Exploring a minibinder for a Holliday junction resolvase

The target is a Holliday junction resolvase from Paenibacillus: MIKFTVYGAPVAQGRPRATTATGFVKMYDPAKSKHYKDYVRLASREYAPPHPLQGALGLEVIAYRPLTSVIRKSLKKAAAAEKGEILPLTKPDADNYLKGITDALTNIMWVDDSQVVEATVKKRYSAKPRIEISIWEVSA

The starting binder is: MKSILDLLYFLLEIFEKRRGSKIEEPIVEEAIKQGFDPKSIRKFLNFLIANLEEKKDYESEVSVDDAIEYIEELIEELEENQ

Predicted starting complex, target first:
């Protein structure tokens, strides 16, 4: 099992954008989403196996968003949020966090994202914004 | 190989000498001397700047003091959970 944490406010996979600034339609990944994935890649390398894993894998991703100002200013709400009793019901969607992390870890933890045969993603609040990542082998 | 914590301490040391300034292009020569890949430094700085720019409501650039504060928070979190 590989388990590690990437500290900092999580950034979900952004939607590709089209631009006509040069008179042509151009598709691109938003800069913030790209920079976050580069950071995840950088932080994950010290936990990577010597060679990317080859078999069927499970993945869990828990995205801990920063507390909102309303939650942070109330000790009661902050404690409830830390316990998972106040949950983030706003965008970004949980699947976009999973998509961004799966993209970032390809060619580091595994060869191809098709190897991930089971996946769980959760979004939460925390006073310590971070992403927690767990990777395991699925036994045959 | 250098850890994310090693990188954070390296940047903290450099930025402490530059308080009151704006963040500039990567510190290439010093990074190489300390055994860091300059591309990794640049990637972390891109993340850091993007994160800090979201917190500013104006078109002002991110300062070295802003970077120091954020890096110190990351170091504290990493060391607290080790």

All structures and binding effects described here come from computed models of the complex, not from measurements.

Q: What does Leu7→Phe/Glu77→Val do to the starting binder, the first parent?

A: Predicted affinity is far lower, and no reliable pose emerges. In the parent, Leu7 of helix 1 grazes target Leu42, while Glu77 of helix 4 rests against target Tyr7. Either the added bulk or the lost polar side chain could be responsible.

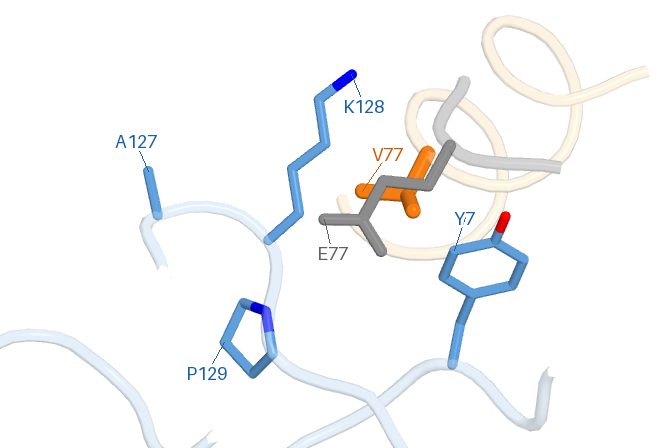
Glu77→Val near target Tyr7 and Lys128, with the old side chain gray, the new one orange and target residues blue. Each close-up shows one of several predicted models, with close polar atoms joined by dashes; the discussion ignores those that don't recur across predictions.

Q: How does Leu78→Ile fare in helix 4?

A: Predicted affinity is higher, so this mutant becomes the parent. Both side chains pack against target Tyr7. Isoleucine branches closer to the backbone and may fit the ring better, though the contacts alone do not explain the gain.

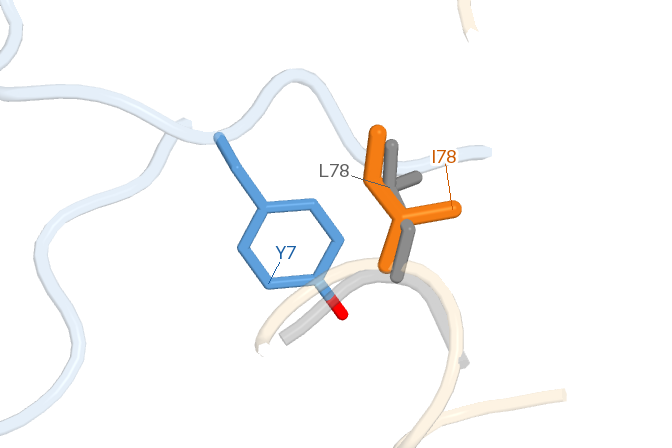
Leu78→Ile beside target Tyr7.

Q: What happens with Phe47→Val in helix 3?

A: Predicted affinity falls sharply, leaving no dependable model of the complex. The parent's Phe47 lies against target His35, Tyr36 and Tyr39. Valine is also hydrophobic, but probably too short to fill this aromatic patch.

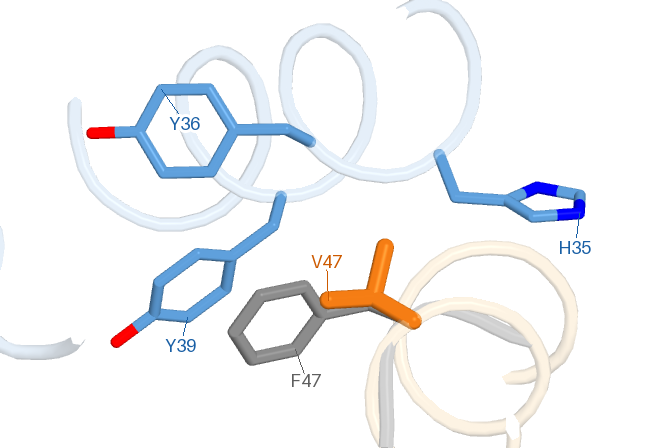
Phe47→Val laid onto the parent's pose, with target His35, Tyr36 and Tyr39.

Q: And with Ile41→Val/Lys43→Ala/Glu77→Leu?

A: This mutant has lower predicted affinity. Binder position 41 stays off the interface, Ala43 still touches target Asp38, and Leu77 reaches target Lys128 as well as Tyr7. Despite some new packing elsewhere, binder Ile4 loses its backbone hydrogen bond to target Glu46, and Met1 leaves target Arg45. Removing charges near the oppositely charged Asp38 and Lys128 may also cost something.

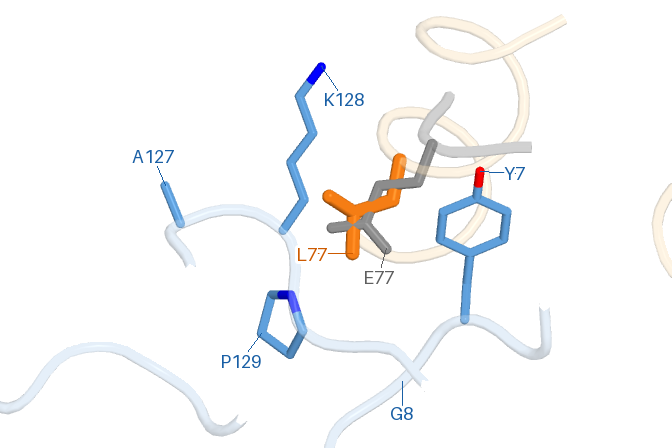
Glu77→Leu near target Tyr7 and Lys128.

Q: What is the effect of Leu74→Met in helix 4?

A: Predicted affinity goes down. Methionine keeps leucine's contact with target Tyr7, but the interface shifts. Binder Tyr70 gains a hydrogen bond to the backbone of target Ala9, and Ile4 and Ser40 reach target Leu42. Meanwhile, binder Ile4, Phe47 and Asn81 stop packing against target Tyr39, His35 and Tyr7, respectively. The more compact leucine may seat the binder better.

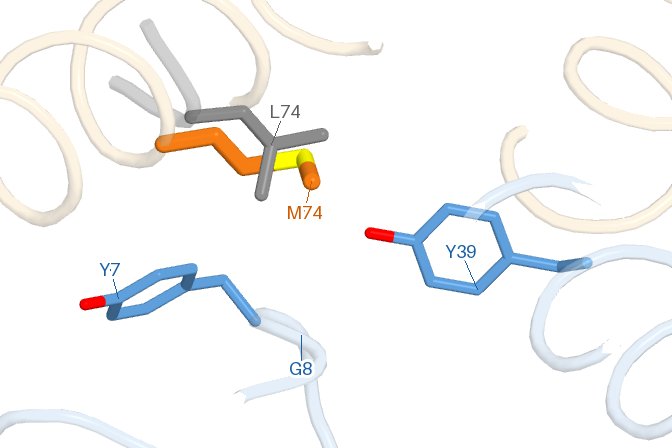
Leu74→Met with target Tyr7, Gly8 and Tyr39.

Q: Where does Met1→Glu/Ile4→Thr/Lys43→Arg lead?

A: To much lower predicted affinity, with no trustworthy pose. In the parent, Met1 lies against target Arg45 and Glu46, Ile4 against target Tyr39 and Ala43, and Lys43 against target Asp38. Polar threonine may suit Ile4's hydrophobic site poorly, and Glu46 could repel the new glutamate, but these effects cannot be separated.

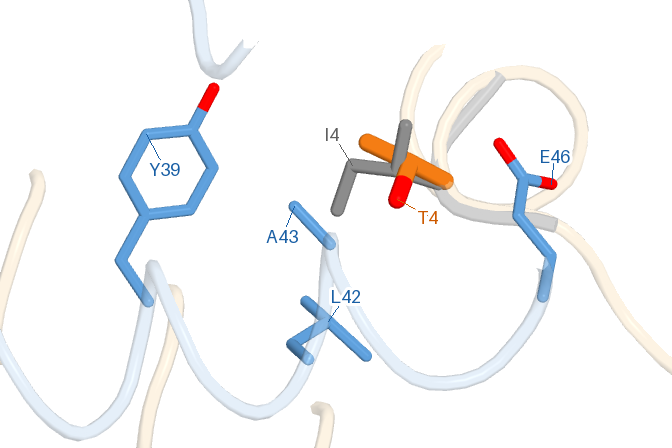
Ile4→Thr with target Tyr39, Leu42, Ala43 and Glu46.

Q: What about Met1→Gln alone?

A: Predicted affinity is essentially unchanged, and the parent stays. Glutamine only brushes target Arg45, giving up methionine's packing against Arg45 and Glu46. Binder Ile4 picks up target Leu42 and Glu77 picks up target Lys128, which may compensate. Methionine seems dispensable at this terminus.

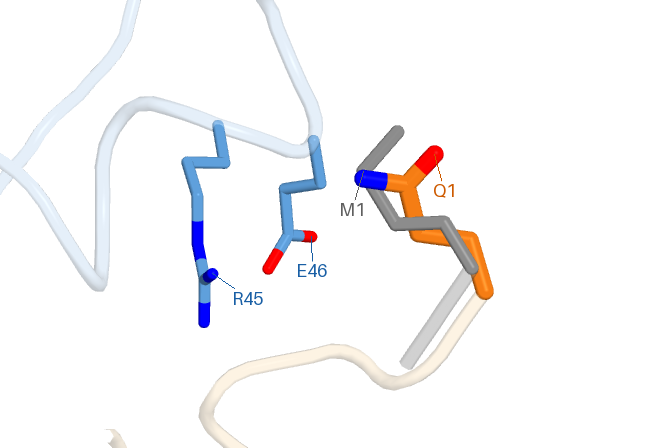
Met1→Gln near target Arg45 and Glu46.

Q: How does Ser3→Asp/Lys43→His/Phe47→Ala turn out?

A: Predicted affinity is far lower, and the binder's placement becomes uncertain. The mutations put an acid where Ser3 skimmed target Glu46, weaken the positive charge beside target Asp38, and remove Phe47's ring. Given the result with valine, losing that ring is a likely contributor.

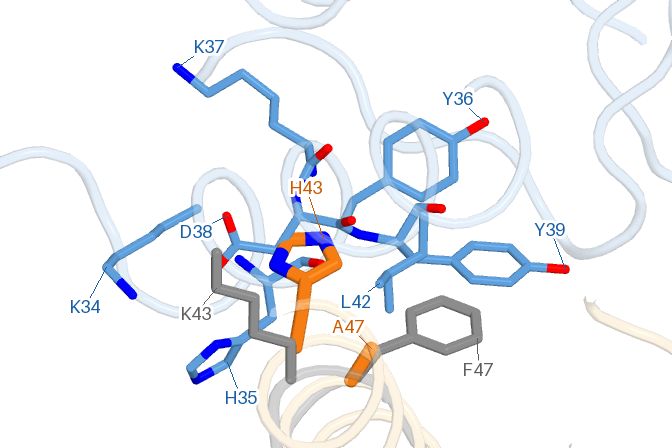
Phe47→Ala/Lys43→His laid onto the parent's pose, with target His35, Tyr36, Asp38 and Tyr39.

Q: What comes of Ile4→Leu/Asn51→Gln?

A: Predicted affinity is much higher, making this the new parent. Leu4, in helix 1, keeps the packing against target Tyr39 and Ala43 and the backbone hydrogen bond to target Glu46. In helix 3, Asn51 had no lasting contact, whereas the longer Gln51 packs against target Ala9 and hydrogen-bonds to its backbone. Binder Phe47 lets go of target His35. The new anchor on Ala9's loop is a plausible source of the gain, but leucine's shape may contribute too.

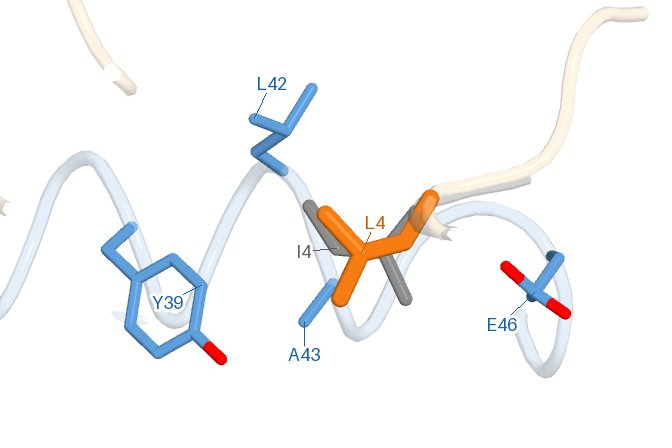
Ile4→Leu with target Tyr39, Leu42, Ala43 and Glu46.

Q: How does Glu29→Asp/Ala67→Met/Glu77→His compare?

A: Its predicted affinity is lower. Binder positions 29 and 67 make no steady contact before or after. His77 retains target Tyr7 and adds Lys128, while binder Met1 loses target Arg45. An acid may suit the neighborhood of Lys128 better, although the other mutations could act through the binder's fold.

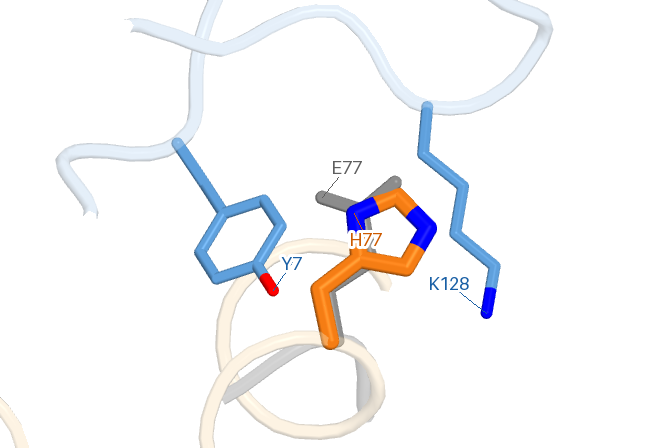
Glu77→His beside target Tyr7 and Lys128.

Q: What does Leu4→Ala do?

A: Predicted affinity drops steeply, and no convincing pose remains. Alanine could still offer the backbone hydrogen bond to target Glu46, so the likelier problem is the loss of leucine's hydrophobic bulk against target Tyr39 and Ala43.

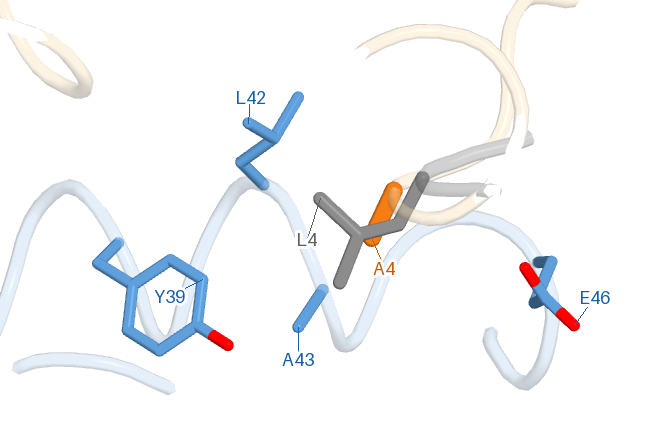
Leu4→Ala with target Tyr39, Leu42, Ala43 and Glu46.

Q: What follows from Ser3→Thr/Ser40→Glu/Ala50→Met?

A: Predicted affinity rises, and the mutant takes over as parent. Each position previously only grazed the target. Thr3 now packs against target Glu46. In helix 3, Glu40 lies against target Leu42 and forms a salt bridge with Arg45, while Met50 spreads across target Val11, Lys32, His35 and Tyr36. Larger side chains appear to fill unused space, though their individual shares are unknown.

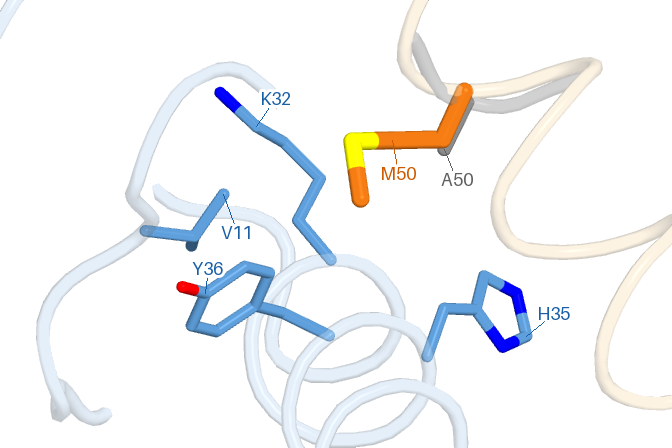
Ala50→Met among target Val11, Lys32, His35 and Tyr36.

Q: How does Phe47→Val behave in this parent?

A: Predicted affinity is again far lower, although this time there is a pose to inspect. Valine touches target His35 and Tyr39 but loses Tyr36. Binder Leu4 and Phe44 gain target Leu42, while Glu40 loses it, and binder Glu80's salt bridge to target Lys128 breaks. The added contacts nearby evidently cannot replace the ring.

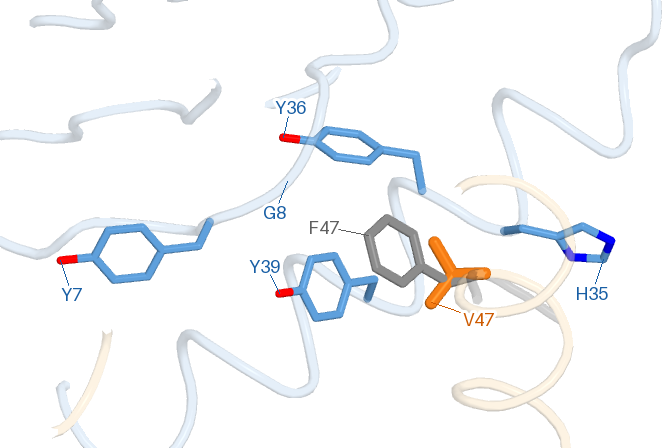
Phe47→Val with target His35, Tyr36 and Tyr39.

Q: What about Phe44→Trp, also in helix 3?

A: Predicted affinity is much lower. Tryptophan keeps phenylalanine's contact with target Tyr39 and adds Leu42, so the contacts do not explain the drop. The larger ring may strain a snug site.

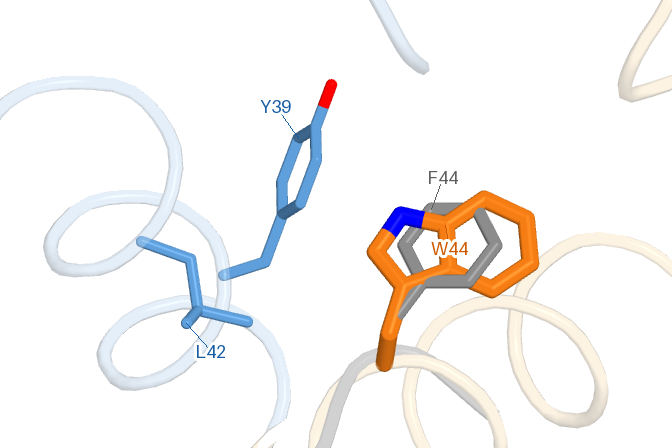
Phe44→Trp beside target Tyr39 and Leu42.

Q: What is the result of Gln34→Asn/Ile49→Val?

A: Predicted affinity stays about level, and the parent is kept. These binder positions, in helices 2 and 3, have no steady target contact in either form, consistent with their tolerating conservative changes.

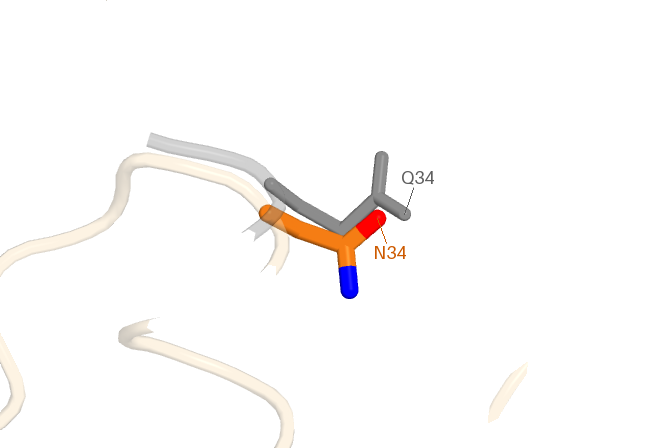
Gln34→Asn, with no target residue close enough to draw.

Q: How does Lys22→Glu/Lys43→Ala/Glu77→His perform?

A: Predicted affinity is lower. Binder loop position 22 remains off the interface, Ala43 still touches target Asp38, and His77 contacts target Tyr7 and Lys128. Binder Leu4 and Glu40 add packing against target Leu42 and Arg45, respectively, but Asn81 loses its hydrogen bond to target Tyr7. That loss and the removed charges may both matter.

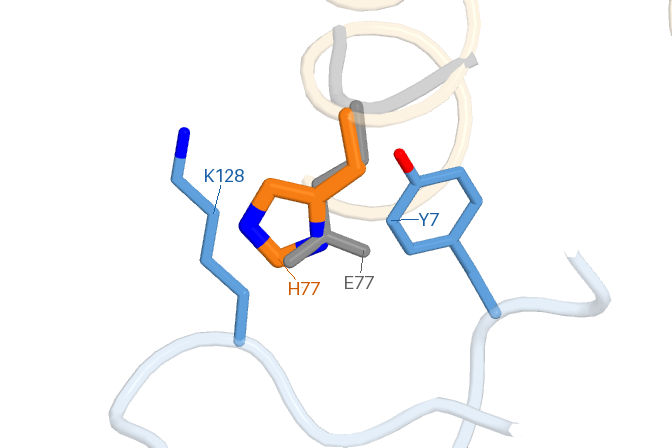
Glu77→His with target Tyr7 and Lys128.

Q: Which design comes out best overall?

A: The one carrying Ser3→Thr/Ile4→Leu/Ser40→Glu/Ala50→Met/Asn51→Gln/Leu78→Ile. Its modelled interface is confident, and its predicted affinity is far higher than the starting binder's.

Its sequence is: MKTLLDLLYFLLEIFEKRRGSKIEEPIVEEAIKQGFDPKEIRKFLNFLIMQLEEKKDYESEVSVDDAIEYIEELIEEIEENQ

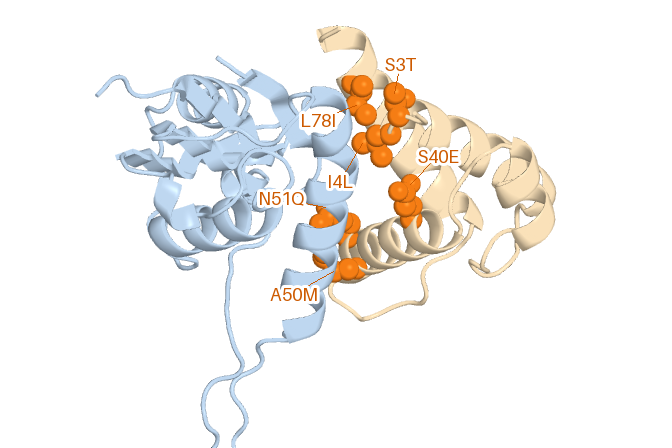
The final complex, with the target pale blue, the binder pale orange and side chains that differ from the start as orange spheres.

Q: What does this target want from a binder?

A: The predictions favor well-fitted hydrophobic side chains around target Tyr36 and Tyr39: leucine at binder position 4 and phenylalanine at 44 and 47. Against target Tyr7, they favor Leu74 and Ile78, with Asn81 supplying a hydrogen bond. Binder Gln51 reaching target Ala9, Met50 reaching target Val11 and the adjacent helix, and Thr3 and Glu40 near target Glu46 and Arg45 all belong to favored combinations.

Around this core, the best model pairs binder Glu40, Glu54 and Glu80 with target Arg45, Lys32 and Lys128. Binder Lys43 and Glu77 seem worth keeping, since every mutant replacing either has lower predicted affinity, though neither was changed alone. The predictions argue against small side chains at binder positions 4 and 47, tryptophan at 44 and methionine at 74. An added contact does not by itself mean higher predicted affinity.